The starting design is a nanobody modelled against a DNA mismatch repair protein from an unclassified Caudoviricetes virus. All structures and binding outcomes here are computed predictions, and none comes from an assay. Residues are numbered sequentially along each chain, without an antibody numbering scheme.

Target sequence: MDIRSKVFETVENAVNNDKRYNEYFIIVRGDGFYYVVGKDAITLRLILDLNSCKDMVSFASDKLDEILSKIIRNGFRVAIIPIK

Starting nanobody: QVQLVESGGGLVQAGGSLRLSCAASGSVSRINVMGWYRQAPGKERELVAAILISLGTTYYADSVKGRFTISRDNAKNTVYLQMNSLKPEDTAVYYCAARLLFSRDYYWGQGTQVTVSS

The binder lies across the target helix that carries Lys39 to Ile47. In CDR3, Arg99 and Arg104 both form salt bridges with target Asp40, while Leu101, Phe102 and Tyr106 rest on target Gly75, Arg77 and Lys39, respectively. CDR2 covers the other end of the helix, around Leu46 and Ile47, and reaches target Asp49, Cys53 and Asn74. Asn32 in CDR1 meets target Phe76, and framework Leu47 meets target Ile42.

Mutant V33K scores far below the starting design. Val33 in CDR1 lightly touches target Thr43 and Leu46, and with lysine there the model finds no reliable binding pose. A long, charged side chain probably fits poorly against this largely nonpolar stretch of helix.

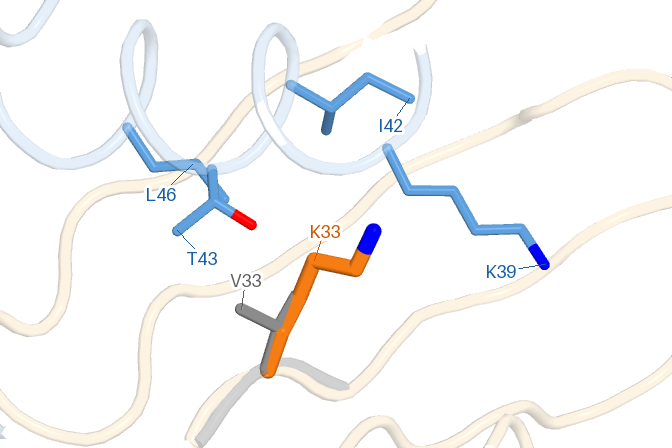
V33K laid onto the earlier design's pose, with the old side chain gray, the new one orange, and target Lys39, Ile42, Thr43 and Leu46 blue. In every panel, a dashed line is a polar contact in that particular model; the text follows the consensus of the predictions, so the two can differ.

R99H + R104I is predicted to be severely damaging, and its placement on the target is uncertain. Both CDR3 salt bridges to target Asp40 depended on these arginines. Arg99 also hydrogen-bonded to target Thr43, and Arg104 to the backbone of target Asn22 and Tyr24. Either loss could be responsible.

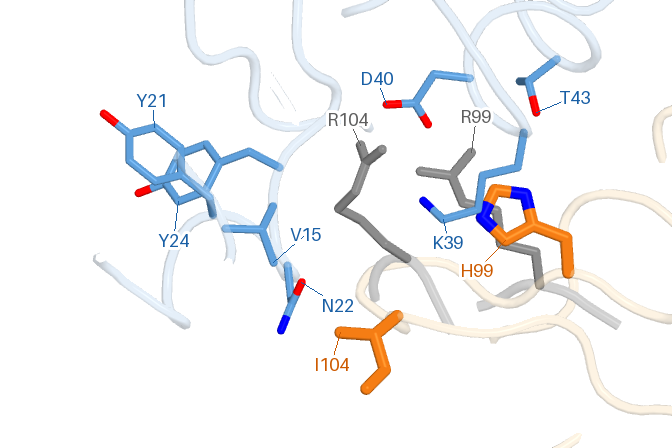
R99H + R104I with target Asn22, Tyr24, Asp40 and Thr43.

For A50E + D105S, predicted binding is weaker. Ala50 in CDR2 grazed target Leu46, and glutamate brings a charge beside both Leu46 and Ile42, where it may be poorly solvated. In CDR3, Ser105 gives up aspartate's faint contact with target Asn22, and neighbouring Arg104 loses its hydrogen bond to the target's Tyr24 backbone.

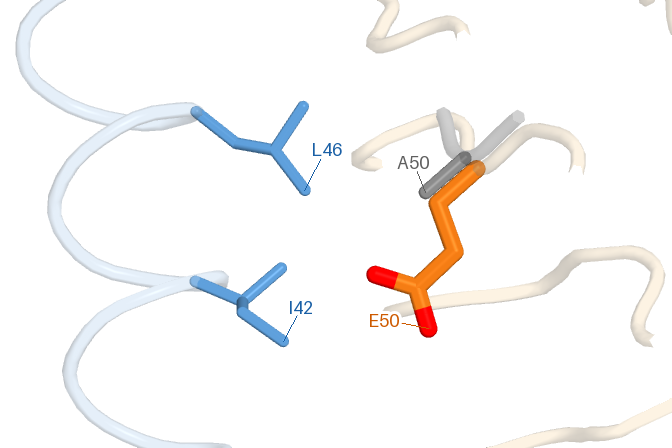
A50E beside target Ile42 and Leu46.

A50R + F102E is expected to be a much weaker binder, with no dependable pose. Arginine puts bulk and charge where Ala50 approached target Leu46. Glutamate could in principle pair with target Arg77, but it removes the Phe102 ring that lay against that residue. The two effects cannot be separated.

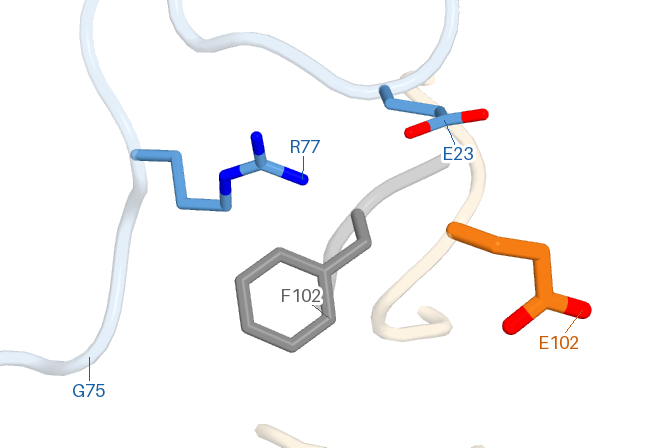
F102E with target Glu23, Gly75 and Arg77.

The predicted effect of N32Y + S54R is strongly negative. Asn32 rested on target Phe76, and Ser54 in CDR2 hydrogen-bonded to target Asn74. Both replacements are much larger and may crowd this edge of the site, though the modelled complex is too uncertain to show it.

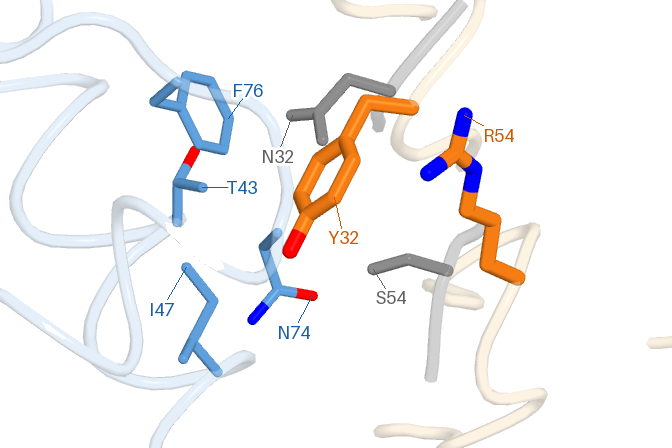
N32Y + S54R with target Ile47, Asn74 and Phe76.

T58I is predicted to be tolerated, scoring about level with the starting design. Threonine and isoleucine at this CDR2 position both only brush target Leu46, so the extra hydrophobicity appears to have little to act on. The substitution is not kept.

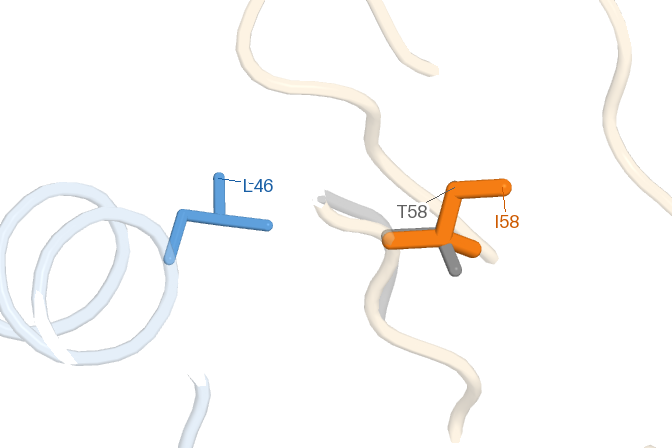
T58I near target Leu46.

L101N + Y106L scores above the starting design and becomes the best design so far. Asn101 makes lighter contact with target Gly75 than leucine did, while Leu106 lies against target Lys39 as tyrosine did. The gains appear elsewhere: binder Asn32 hydrogen-bonds to the Gly75 backbone, and Arg104 settles against target Tyr24. CDR3 may be seated better, but neither substitution can be credited alone.

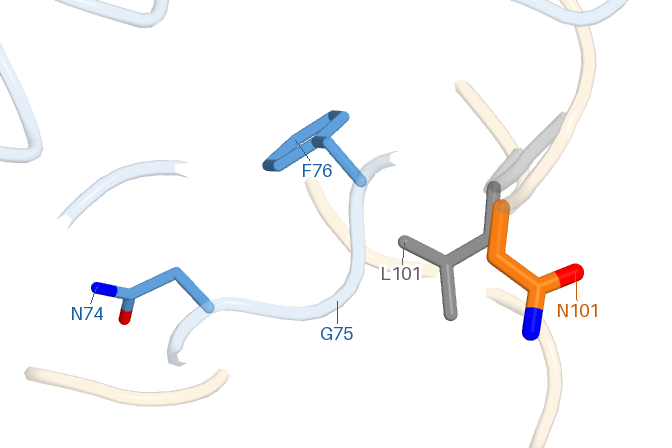
L101N with target Asn74, Gly75 and Phe76.

With R104K + D105E, predicted binding is much weaker than for that new best. Lys104 retains the salt bridge to target Asp40 and both hydrogen bonds, but no longer leans on target Tyr24. Glu105 loses the hydrogen bond that Asp105 was making to target Asn22. Binder Asn32, Leu55 and Tyr59 also shed contacts, while Arg99 gains a bond to the target's Lys39 backbone. Conserving charge is not enough here, which suggests that side-chain shape matters.

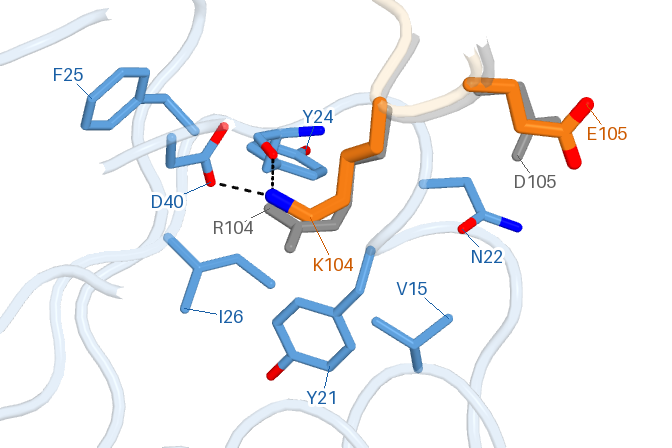
R104K + D105E with target Asn22, Tyr24, Ile26 and Asp40.

I51N + S103G is predicted to be damaging. Position 51 in CDR2 stays at the fringe of target Leu46, while Gly103 in CDR3 turns serine's faint contacts into a backbone hydrogen bond with target Glu23. Binder Asn32 switches its bond from target Gly75 to Asn74. These contacts do not explain the drop. Losing an isoleucine that often supports the nanobody fold, or loosening CDR3 with glycine, might.

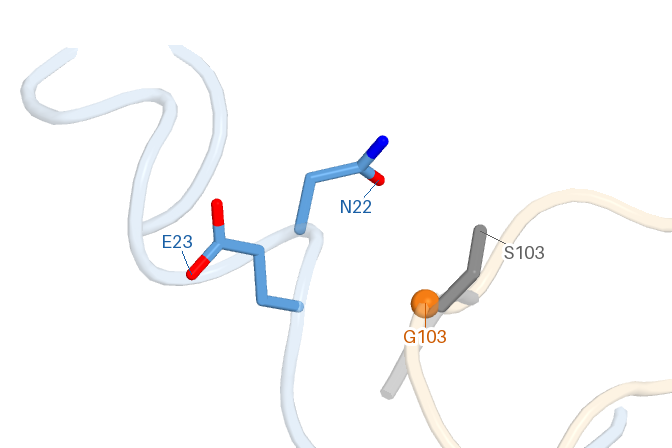
S103G beside target Asn22 and Glu23.

L52S + N101H scores below the best design so far. Leu52 in CDR2 covered target Leu46 and Ile47, whereas serine scarcely reaches Leu46. His101 gains contact with target Gly75 and a hydrogen bond to the Asn74 backbone, but binder Ser54 and Leu55 lose their hold on Asn74. Uncovering the hydrophobic pair plausibly costs more than the new bonds return.

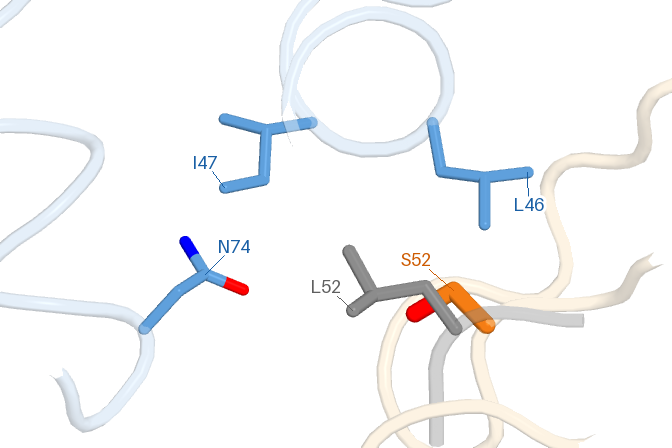
L52S with target Leu46, Ile47 and Asn74.

L55K + R99Y is expected to be a weaker binder. In CDR2, Lys55 exchanges leucine's contact with target Asn74 for a hydrogen bond to the target's Ile47 backbone. Tyr99 gives up arginine's bonds to target Asp40 and Thr43 and only skims Lys39 and Thr43, so polar contacts seem to be lost without close packing in return. Binder Asn32 and Asp105 lose hydrogen bonds too.

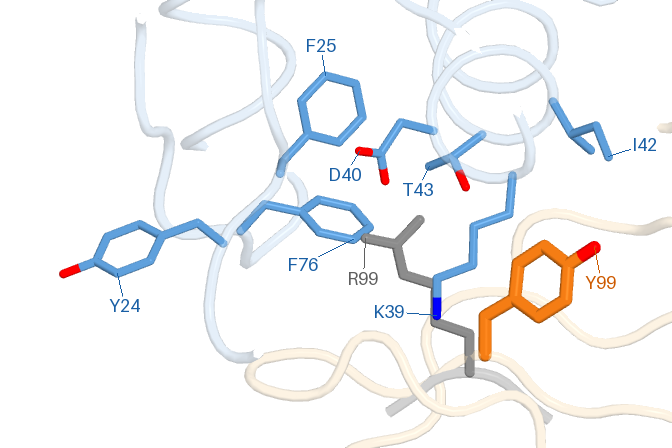
R99Y with target Lys39, Asp40, Ile42 and Thr43.

For R99F + L106Y the predicted effect is positive, and both substitutions are carried forward. Phe99 also forgoes the salt bridge, but its ring nestles against target Lys39 and Ile42, where the lysine's aliphatic stem and the isoleucine offer a nonpolar surface. The restored Tyr106 keeps contact with Lys39 and hydrogen-bonds to its backbone, and binder Ser103 adds another bond to Lys39. Together these appear to outweigh contacts lost by binder Asn32, Tyr59 and Arg104.

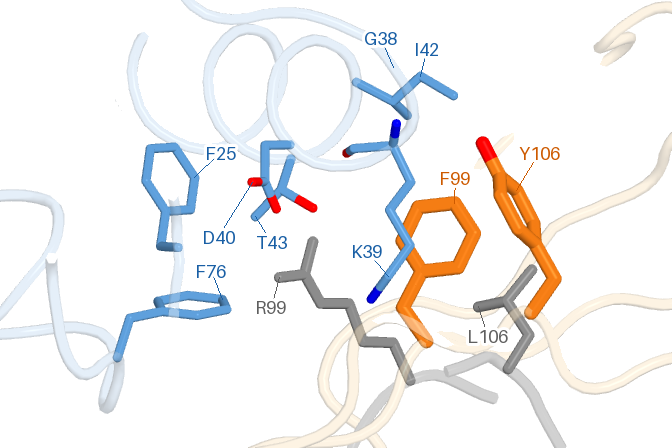
R99F + L106Y with target Lys39, Asp40, Ile42 and Thr43.

F99Y + R104A scores far below the best design so far and cannot be placed reliably on the target. Alanine removes the side chain that lay along target Asn22 and Ile26 and supplied the remaining salt bridge to Asp40. Tyrosine adds a hydroxyl to the ring beside target Ile42. Losing the arginine looks the larger change, but both may contribute.

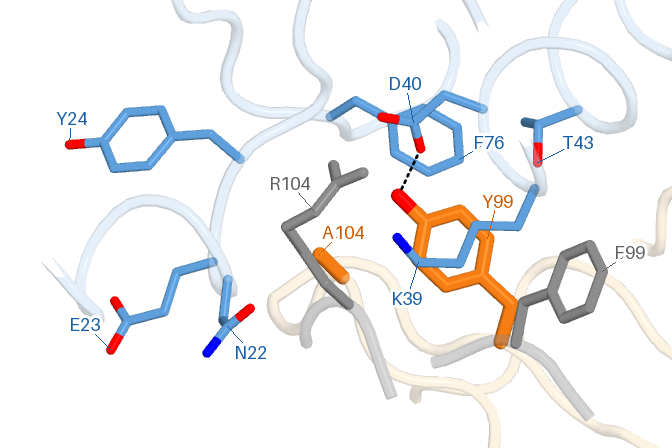
F99Y + R104A with target Asn22, Tyr24, Lys39 and Asp40.

S54I + T57I is predicted to be highly damaging, again without a trustworthy pose. In CDR2, Ser54 hydrogen-bonded to target Asn74, while Thr57 bonded to the backbone of target Leu46 and rested on Asp49. Isoleucine has no hydroxyl to offer, so this rim probably favors small polar side chains at one or both positions.

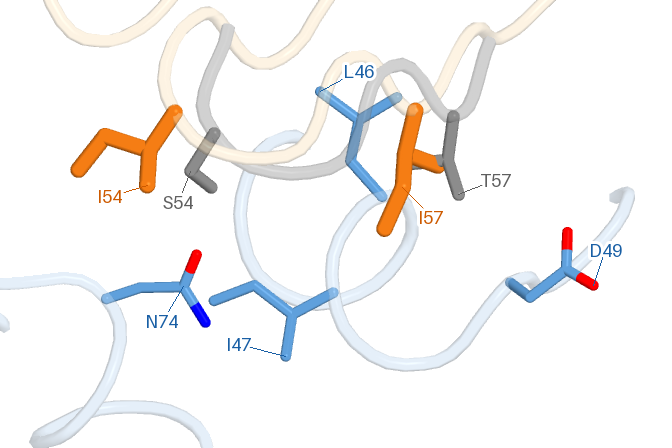
S54I + T57I with target Leu46, Ile47, Asp49 and Asn74.

F102K leaves predicted binding essentially unchanged and is not adopted. The phenylalanine lay against target Arg77, and lysine places a like charge close to it. That this costs nothing evident suggests a forgiving position, perhaps exposed enough for water to screen the repulsion.

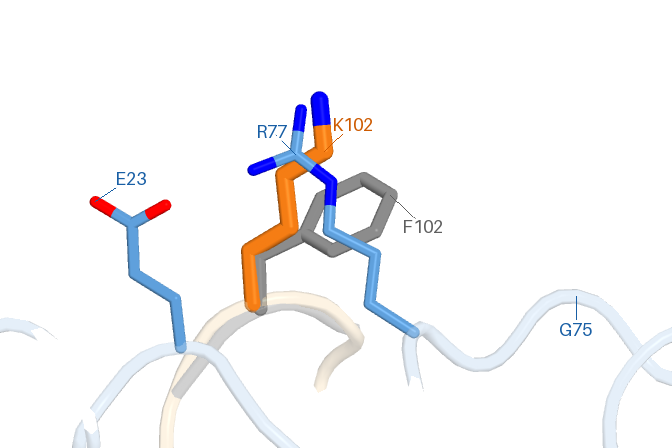
F102K with target Glu23, Gly75 and Arg77.

R104L + Y106E is expected to be a far weaker binder. Leu104 keeps the backbone hydrogen bond with target Asn22 but shifts onto Lys39, abandoning Tyr24, Ile26 and Asp40. Glu106 forms a salt bridge with target Lys39 in place of tyrosine's bond to its backbone. The new ion pair evidently does not make up for the losses.

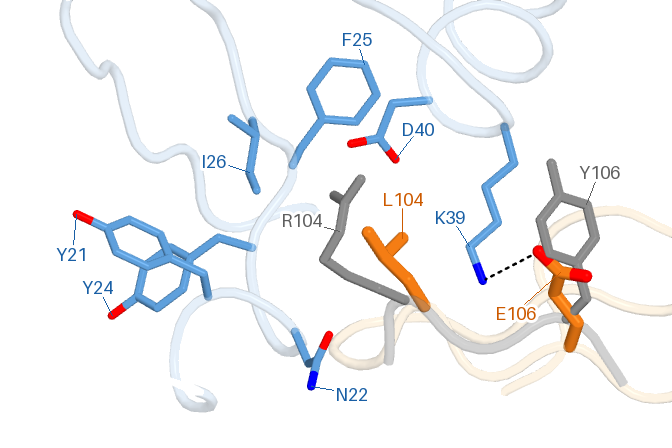
R104L + Y106E with target Asn22, Tyr24, Ile26, Lys39 and Asp40.

Y59G is predicted to be strongly advantageous and becomes the best design so far. Tyr59 in CDR2 pressed against target Ser52 and Cys53, and glycine only grazes that loop. Two framework residues gain contacts: binder Leu47 with target Cys53, and binder Lys65 with target Asn51. The ring was probably holding the loop away from the nanobody. As this substitution is made alone, the gain belongs to it.

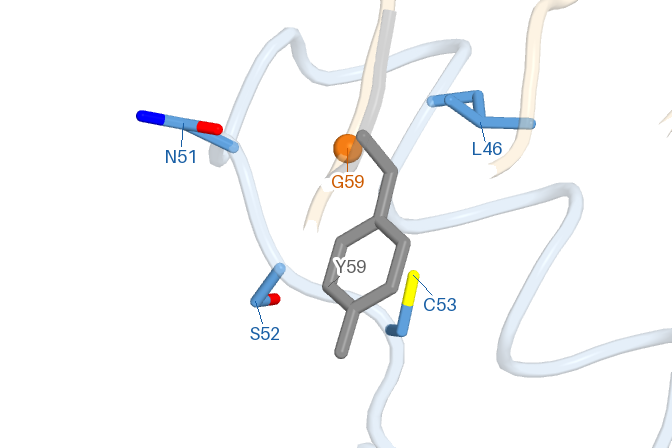
Y59G with target Leu46, Asn51, Ser52 and Cys53.

Predicted binding is much weaker for V33L + G59Y. Val33 now sits snugly on target Thr43 and Leu46, whereas the larger leucine makes only glancing contacts. Tyrosine returns to target Ser52 and Cys53, binder Lys65 loses its contact and hydrogen bond with target Asn51, and Phe99 leaves target Ile42. Undoing Y59G could account for much of the drop, so the share due to leucine is unclear.

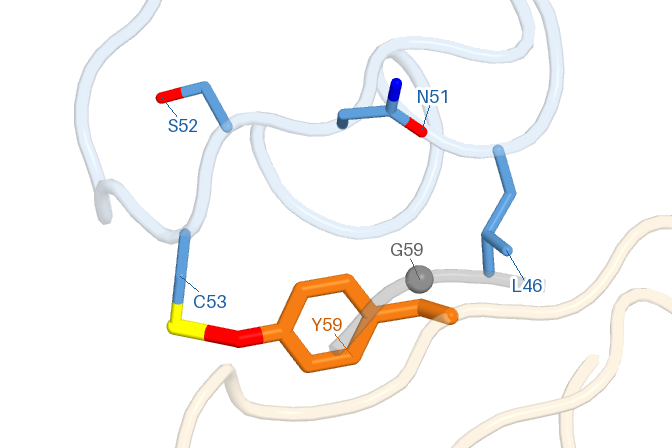
G59Y with target Leu46, Asn51, Ser52 and Cys53.

The best design overall carries Y59G + R99F + L101N, with position 106 back at its original tyrosine. It scores far above the starting design, and its interface is modelled with confidence.

Final nanobody: QVQLVESGGGLVQAGGSLRLSCAASGSVSRINVMGWYRQAPGKERELVAAILISLGTTGYADSVKGRFTISRDNAKNTVYLQMNSLKPEDTAVYYCAAFLNFSRDYYWGQGTQVTVSS

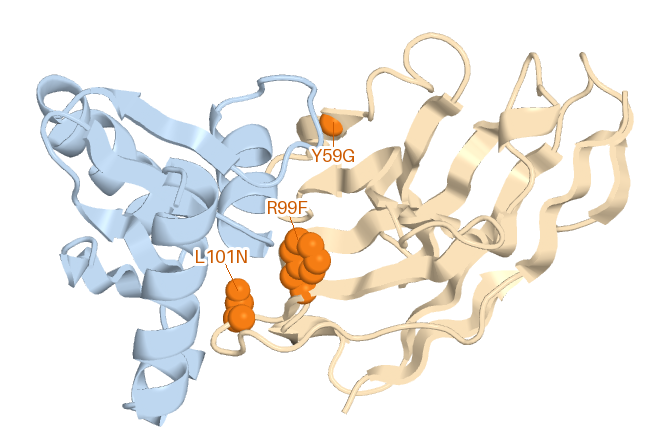
The whole final complex, with the target pale blue, the binder pale orange and the side chains that differ from the start as orange spheres.

Against this target, the predictions favor nonpolar cover for the central helix: binder Val33 on Thr43 and Leu46, Leu52 on Leu46 and Ile47, framework Leu47 on Ile42, and Phe99 on Lys39 and Ile42. They favor arginine at binder position 104, which spans target Asn22, Tyr24, Ile26 and Asp40. Every mutant that replaces it scores far lower, although each carries a second substitution. Around it, binder Ser103, Asp105 and Tyr106 gather on target Lys39.

At the rim, the predictions favor the small hydroxyl-bearing Ser54 and Thr57, and glycine at binder position 59, which seems to let the framework meet the target loop from Asn51 to Cys53. Binder positions 58 and 102 show some latitude, and Asn101 is retained without its own effect being isolated. The clearest things to avoid are lysine at binder position 33 and tyrosine at 59. Paired substitutions also argue against charge at position 50, bulk at 32 and 54, and giving up the leucine at 52.